Designing a minibinder for a hemerythrin domain-containing protein

The target, a hemerythrin domain-containing protein from Hyphomicrobiales: MAVPPALPEAAAALADDPAALARHLVEHYHAPIRALFPELLALAERVETHHGDLPECPLGLSLVVGDLFNEVIEQFDRTEQVILPLVVAGQRAAAREPARALADAQAGVTARFAALGQLTGGFVPPAFACRTWRGLYEGLDRLSRDWNDQQRIGLALVSGIA

The starting binder, 91 residues long: GIKKAFEKHAKKIVKKFEKNDDPDVAEVFIEFFKKRFEVYIKNIRRLAEEDGELTPEEQYELEAEVKKVYDKVLKKLEEALAELKRRKRRR

Modelled complex:
Amino acid sequence: MAVPPALPEAAAALADDPAALARHLVEHYHAPIRALFPELLALAERVETHHGDLPECPLGLSLVVGDLFNEVIEQFDRTEQVILPLVVAGQRAAAREPARALADAQAGVTARFAALGQLTGGFVPPAFACRTWRGLYEGLDRLSRDWNDQQRIGLALVSGIA
Amino acid sequence: GIKKAFEKHAKKIVKKFEKNDDPDVAEVFIEFFKKRFEVYIKNIRRLAEEDGELTPEEQYELEAEVKKVYDKVLKKLEEALAELKRRKRRR
């Protein structure tokens, strides 16, 4: 039976081992995303400071990214501290209610990434953009894709799809 | 100047809002517009208070002008969001 395309290949290979999949989620998604956010926030602030007089400059973006960072950290904390321990202990039924509450918050984050995509023209900087501006948009684009992947892995852990 | 730049950015956000049919995304556009206004006000204050490029009178006048544009556009966007939500509820 083919593995559903909803999971990244490395995660799909771990589907039968909840503890290994949970470690994979934390190590390969949550930790790098946590590390990337402060870097992108700093880049957004620099772009706004240096290019704030240009009509192409996304003034306000750093504040939106900051709010997004705070929300993502809170969701990762709840996943790691509440949901994953229950799943790994074989107590998926106990994880159901916390996971349902988290799913609503996750939809909000997904909408924020979609809005960022529209506000940045699909994360395409202007032709004259400096390295900082290009790095910001490349990082936001990667962050958006990794968010979607980590969300699917988290859902698979809670639902028990193997 | 600053007012004209703010008006130009406000028009761009309105245009994107008008092309969007997802209320959750529309709410983020409004949030972005509010945050953009905050940045413009902070920049005006910096020019007056830290850089000395604006007198207190010039600062107050410019803030008031930007706020007039902000209030008008924000009301328009919030009304459009309410209409979008009403349309989506019929599903």

The site joins a target loop, including Pro55, Pro58, Leu59 and Gly60, to two helical stretches. One carries Leu63, Val64 and Asp67, and the other Ala111, Arg112, Ala115, Gln118 and Leu119. The binder meets this largely nonpolar surface with its first two helices. All structures and effects on binding here are computed, so they are presumably sensible estimates but are not measurements. Each step makes swaps in the template, the best binder so far, and is compared with it.

Step 1. With p.Val25Ile + p.Lys35Gln, both in helix 2, predicted binding is much weaker. In the template, Val25 rests on target Ala115, while Lys35 lies across target Leu63 and Val64 and forms a salt bridge with Asp67. The variant has no reliable placement on the target, so its contacts cannot be read, and both swaps are dropped.

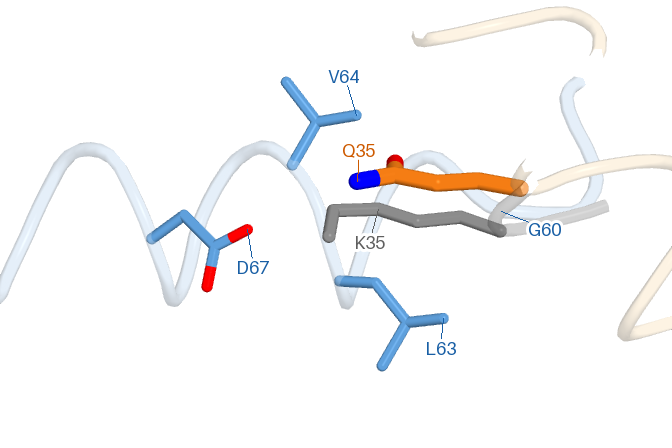
The p.Lys35Gln swap beside Leu63, Val64 and Asp67, with the old side chain gray, the new one orange and target residues blue. Each close-up shows one of several predicted models, with close polar atoms joined by dashes; a bond that most other predictions lack is treated as absent in the text.

Step 2. Made alone, p.Lys35Gln also leaves predicted binding much weaker. Again the complex cannot be modelled with confidence, so this swap is enough to account for step 1. Lysine offers a hydrocarbon stem to the target's Leu63 and Val64 and a positive tip to Asp67. Shorter, neutral glutamine probably serves neither role well.

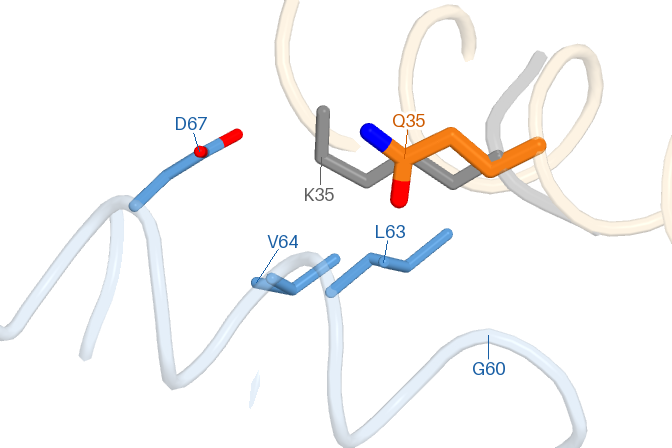
The p.Lys35Gln swap with target Gly60, Leu63, Val64 and Asp67.

Step 3. Predicted binding is improved by p.Phe32Tyr, in helix 2. The tyrosine keeps the phenylalanine's packing against target Leu59, Gly60, Leu61, Val64 and Leu119 and adds a hydrogen bond to the Leu59 backbone. Loops often leave backbone groups free to pair, and reaching one without disturbing the ring is the likely benefit. This variant becomes the template.

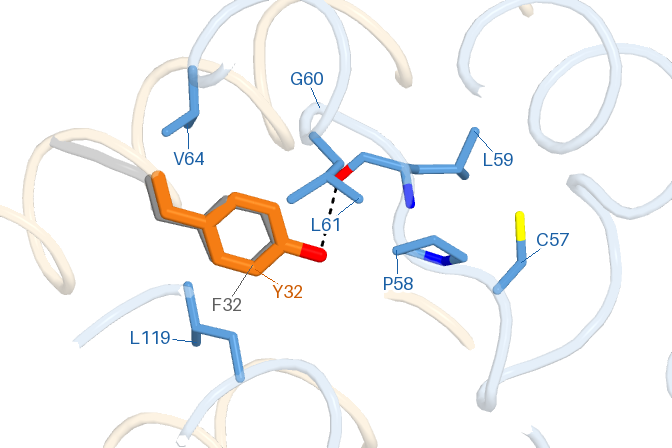
The p.Phe32Tyr swap among target Pro58, Leu59, Gly60, Val64 and Leu119.

Step 4. The helix 1 pair p.Ala5Leu + p.Lys16Leu makes predicted binding stronger. Leu5 reaches target Asp53 and Pro55, where alanine made no lasting contact. Leu16 gives up the lysine's hydrogen bond to the target's Gln118 backbone but stays against Gln118 and Leu119. Binder Tyr32 also gains a hydrogen bond to the Pro58 backbone. Added nonpolar packing plausibly helps, though the credit cannot be divided. Both leucines enter the template.

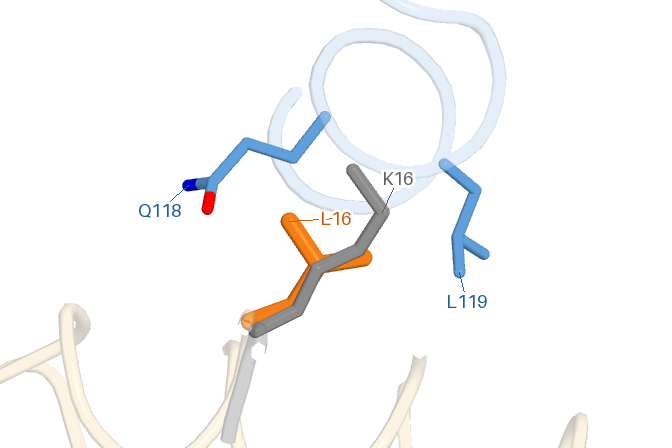
The p.Lys16Leu swap beside target Gln118 and Leu119.

Step 5. After p.Leu16Tyr, predicted binding is reduced. The ring touches the same target residues, Gln118 and Leu119. Elsewhere, binder Asn20 gains a hydrogen bond to Gln118 and Val28 meets Ala111, but Tyr32 loses its bond to the Pro58 backbone. The larger side chain may shift how the binder sits. Leu16 stays.

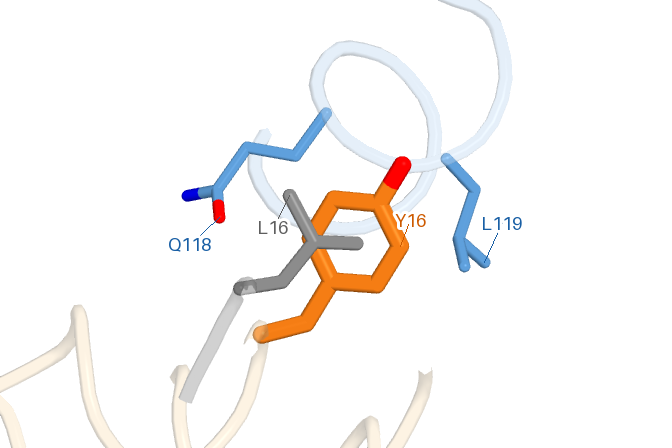
The p.Leu16Tyr swap with target Gln118 and Leu119.

Step 6. Combining p.Leu5Ile + p.Lys35Leu gives weaker predicted binding. Isoleucine, branched nearer its backbone, keeps target Pro55 but loses Asp53. Leu35 keeps target Leu63 but loses Val64 and the salt bridge to Asp67. Either loss could matter, and neither swap is retained.

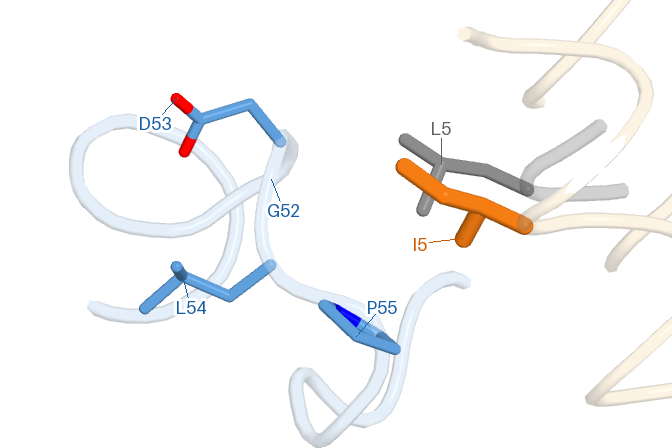
The p.Leu5Ile swap along the target loop from Gly52 to Pro55.

Step 7. Predicted binding is reduced with p.Tyr32Phe + p.Tyr40Trp, both in helix 2. Phe32 still packs into the site but has no hydroxyl for the backbone of target Pro58 and Leu59. Trp40, like the tyrosine before it, lies against Leu59 and finds no new partner. Given step 3, the missing hydroxyl is the likelier cause. The template keeps both tyrosines.

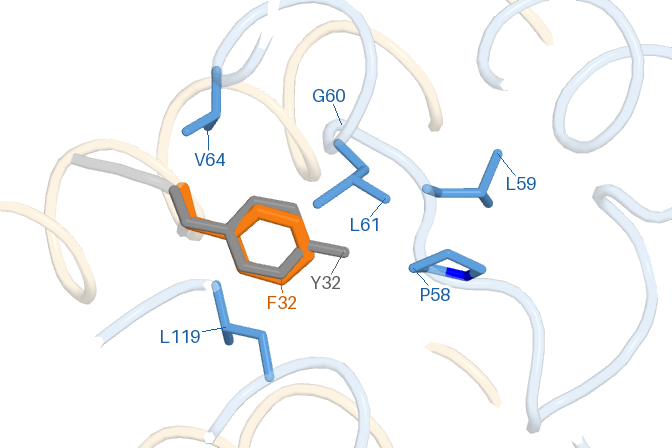
The p.Tyr32Phe swap near target Pro58, Leu59, Val64 and Leu119.

Step 8. For p.Ile13Ala + p.Tyr32Phe, predicted binding is weaker. Ile13, in helix 1, only grazes target Leu119, and alanine makes no steady contact. Phe32 again forfeits the hydrogen bonds to the loop backbone, which probably explains the result, although a cost from Ala13 cannot be excluded. The pair is discarded.

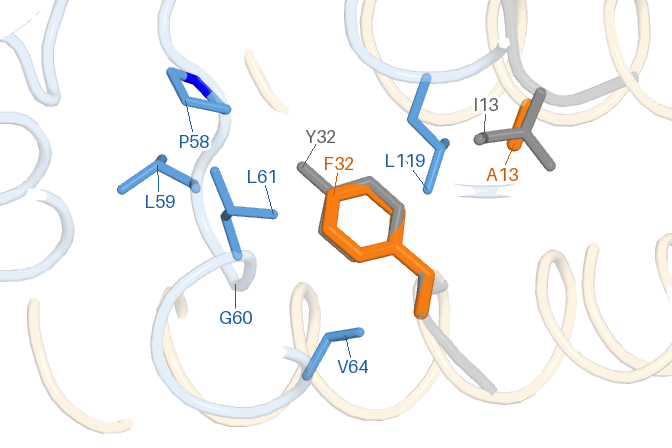
The p.Ile13Ala + p.Tyr32Phe swaps with target Pro58, Leu59, Gly60 and Leu119.

Step 9. The swaps p.Asn20Ser + p.Glu31Asn sharply reduce predicted binding. Asn20, in a binder loop, only brushes target Gln118. Glu31, in helix 2, forms a salt bridge with target Arg112 while lying near the like-charged Asp67. Neither replacement holds a target contact, and Tyr32 loses its bond to Pro58. Removing the negative charge near Arg112 is a plausible but unisolated cause. The template stands.

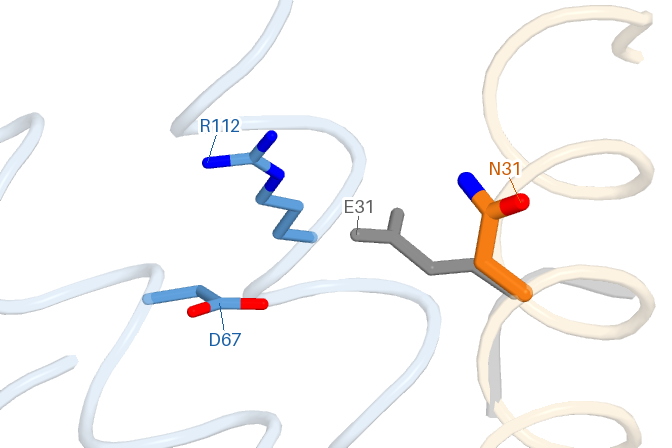
The p.Glu31Asn swap with target Asp67 and Arg112.

Step 10. With p.Val25Gln + p.Glu31Asp, predicted binding is essentially unchanged. Gln25 trades the valine's contact with target Ala111 for Ala114 and keeps Ala115. The shorter Asp31 loses the salt bridge to Arg112 and remains near Asp67. That bridge therefore seems dispensable here, unless Gln25 compensates. Beside step 9, this suggests that the charge may count for more than the direct pairing. Neither swap is adopted.

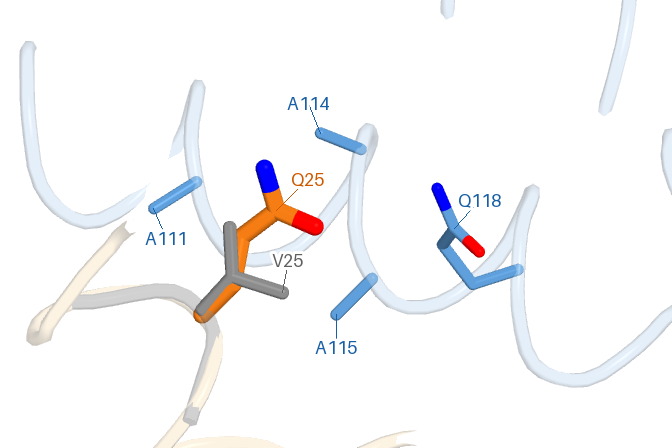
The p.Val25Gln swap over target Ala111, Ala114 and Ala115.

Step 11. Weaker predicted binding follows p.Val25Asn + p.Arg36Val, both in helix 2. Asn25 loses target Ala115 and scarcely reaches Ala111. Arg36 packs against target Leu59 and hydrogen bonds to the Cys57 and Leu59 backbone, whereas valine only skims Leu59. Binder Asn20 gains a bond to Gln118, but Tyr32 loses its bond to Pro58. The cost cannot be assigned to either swap, and both are dropped.

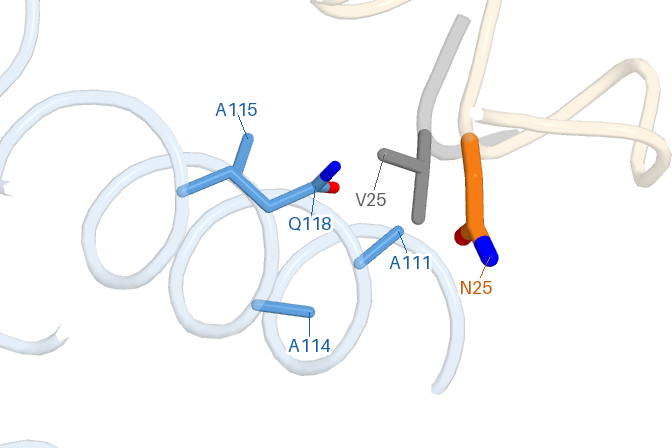
The p.Val25Asn swap near target Ala111, Ala114 and Ala115.

Step 12. Reversing a charge in helix 2 with p.Asp24Lys leaves predicted binding about the same. The aspartate hardly meets target Ala111, and the longer lysine reaches Ala107. Neither has a charged partner on the target, which may explain the indifference at this edge of the site. Asp24 remains.

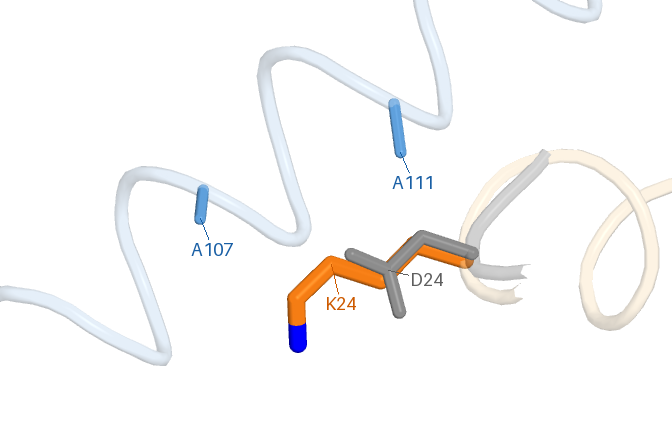
The p.Asp24Lys swap beside target Ala107 and Ala111.

Step 13. Under p.Val25Tyr + p.Val39Ser, predicted binding is greatly reduced. In the template these helix 2 valines cover target Ala111 and Ala115, and Leu59, respectively. The variant yields no trustworthy complex. Tyrosine may be too bulky against the target helix, or serine too small and polar to cover Leu59, but no contacts are available to decide. Both valines stay.

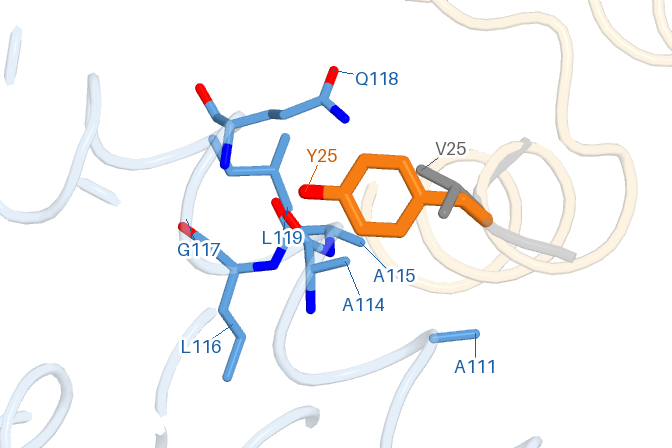
The p.Val25Tyr swap, overlaid on the template's pose, with target Ala111, Ala114, Ala115 and Gln118.

Step 14. On its own, p.Lys35Leu makes predicted binding weaker. As in step 6, leucine holds target Leu63 but loses Val64 and Asp67, so that earlier result need not involve Ile5. Both neutral replacements at position 35 fare worse than lysine, suggesting that its reach and charge matter. Lys35 is kept.

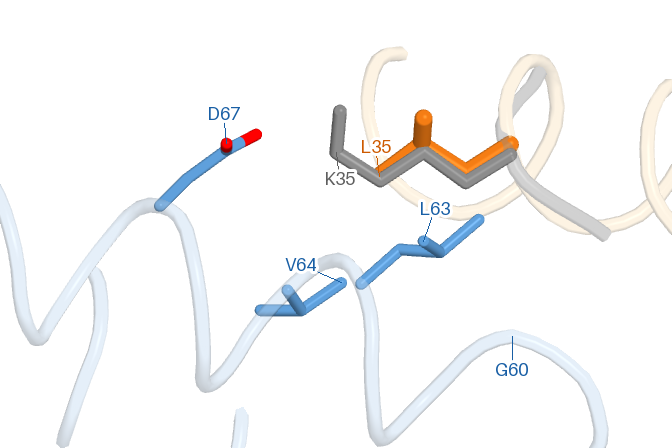
The p.Lys35Leu swap next to target Leu63, Val64 and Asp67.

Step 15. Predicted binding is reduced by p.Phe29Tyr, in helix 2. Both rings pack against target Ala115, Gln118 and Leu119, so the contacts do not explain the difference. Unlike the hydroxyl at position 32, this one finds no hydrogen bond on the target and may be costly to bury. The swap is not kept.

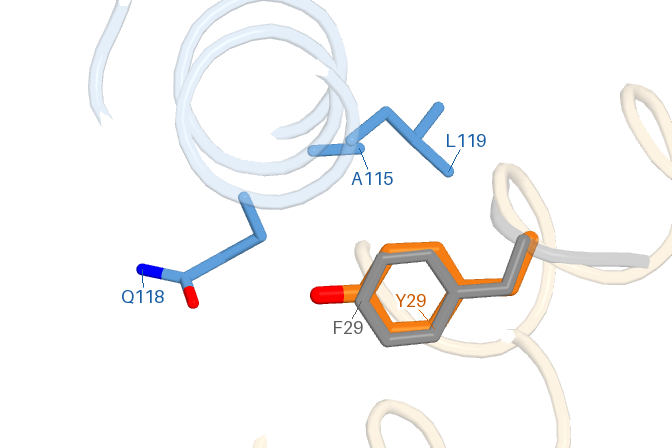
The p.Phe29Tyr swap against target Ala115, Gln118 and Leu119.

Step 16. The helix 2 pair p.Val28Ile + p.Arg36Phe leaves predicted binding roughly unchanged. Ile28 adds target Ala111 to the valine's Arg112 and Ala115. Phe36 lies on Leu59 and Gly60 without the arginine's backbone hydrogen bonds. Binder His9 and Asn20 gain bonds to the Cys57 backbone and Gln118, respectively, while Phe29 loses its packing on Leu119 and Tyr32 its packing on Leu59. Gains and losses appear to cancel, and the template stands.

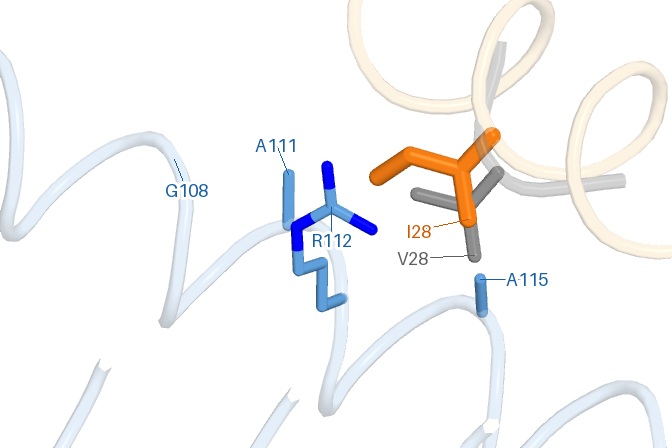
The p.Val28Ile swap with target Ala111, Arg112 and Ala115.

Step 17. With p.Glu31Ala + p.Tyr32Gln, predicted binding is far weaker. The swaps remove the charge facing target Arg112 and the ring that lies among Leu59, Gly60, Val64 and Leu119 and bonds to the loop backbone. No dependable binding pose emerges. Either loss could be responsible, and both swaps are dropped.

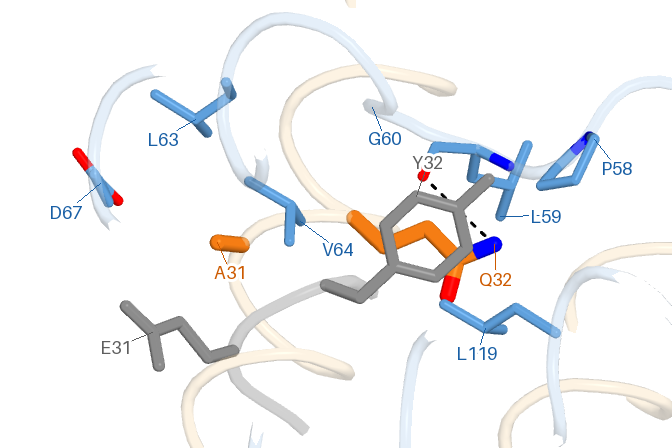
The p.Glu31Ala + p.Tyr32Gln swaps with target Pro58, Leu59, Val64, Asp67 and Leu119.

Step 18. The swaps p.Phe29Leu + p.Arg36Ala give stronger predicted binding. Leu29 keeps only target Leu119, and Ala36 just grazes Leu59 and Gly60, without the arginine's hydrogen bonds. However, binder His9 now packs on Pro58 and Leu59, Val28 reaches Ala111, and Glu31 no longer lies close to Asp67. The smaller side chains may let the binder settle more favorably, though neither is tested alone. Both are kept.

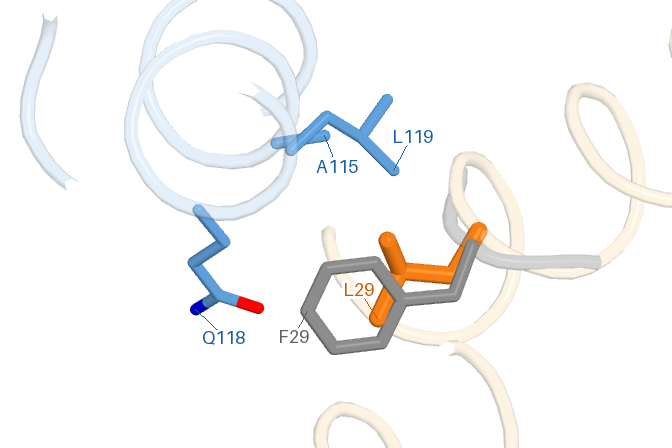
The p.Phe29Leu swap near target Ala115, Gln118 and Leu119.

This last template, p.Ala5Leu + p.Lys16Leu + p.Phe29Leu + p.Phe32Tyr + p.Arg36Ala relative to the start, is the best design overall. Its interface is modelled with confidence, and its predicted binding is much stronger than the starting binder's.

Its sequence: GIKKLFEKHAKKIVKLFEKNDDPDVAEVLIEYFKKAFEVYIKNIRRLAEEDGELTPEEQYELEAEVKKVYDKVLKKLEEALAELKRRKRRR

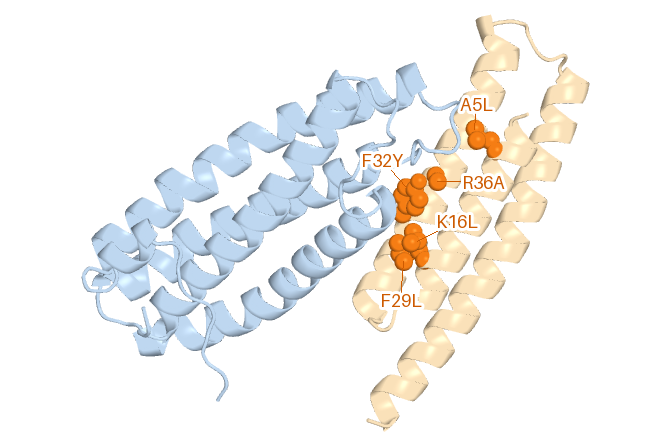
The final complex, with the target pale blue, the binder pale orange and side chains that differ from the start as orange spheres.

The predictions most clearly favor two residues in binder helix 2. Position 32 calls for tyrosine, with its ring among target Leu59, Val64 and Leu119 and its hydroxyl available to the loop backbone. Position 35 calls for lysine, crossing Leu63 and Val64 to reach Asp67. A negative residue at 31, facing Arg112, also appears preferred, though that evidence comes from paired swaps.

Around these, the favored design places moderate nonpolar side chains: Leu5 on target Pro55, Leu16 and Leu29 on Leu119, and Val25 and Val28 on Ala111 and Ala115. Binder His9, Val39 and Tyr40 cover Leu59. Position 36 can be small, at least alongside Leu29, and position 24 accepts either charge. The predictions argue against glutamine or leucine at 35, removing the hydroxyl at 32, and tyrosine at 16 or 29, where it adds bulk without finding a new partner on the target.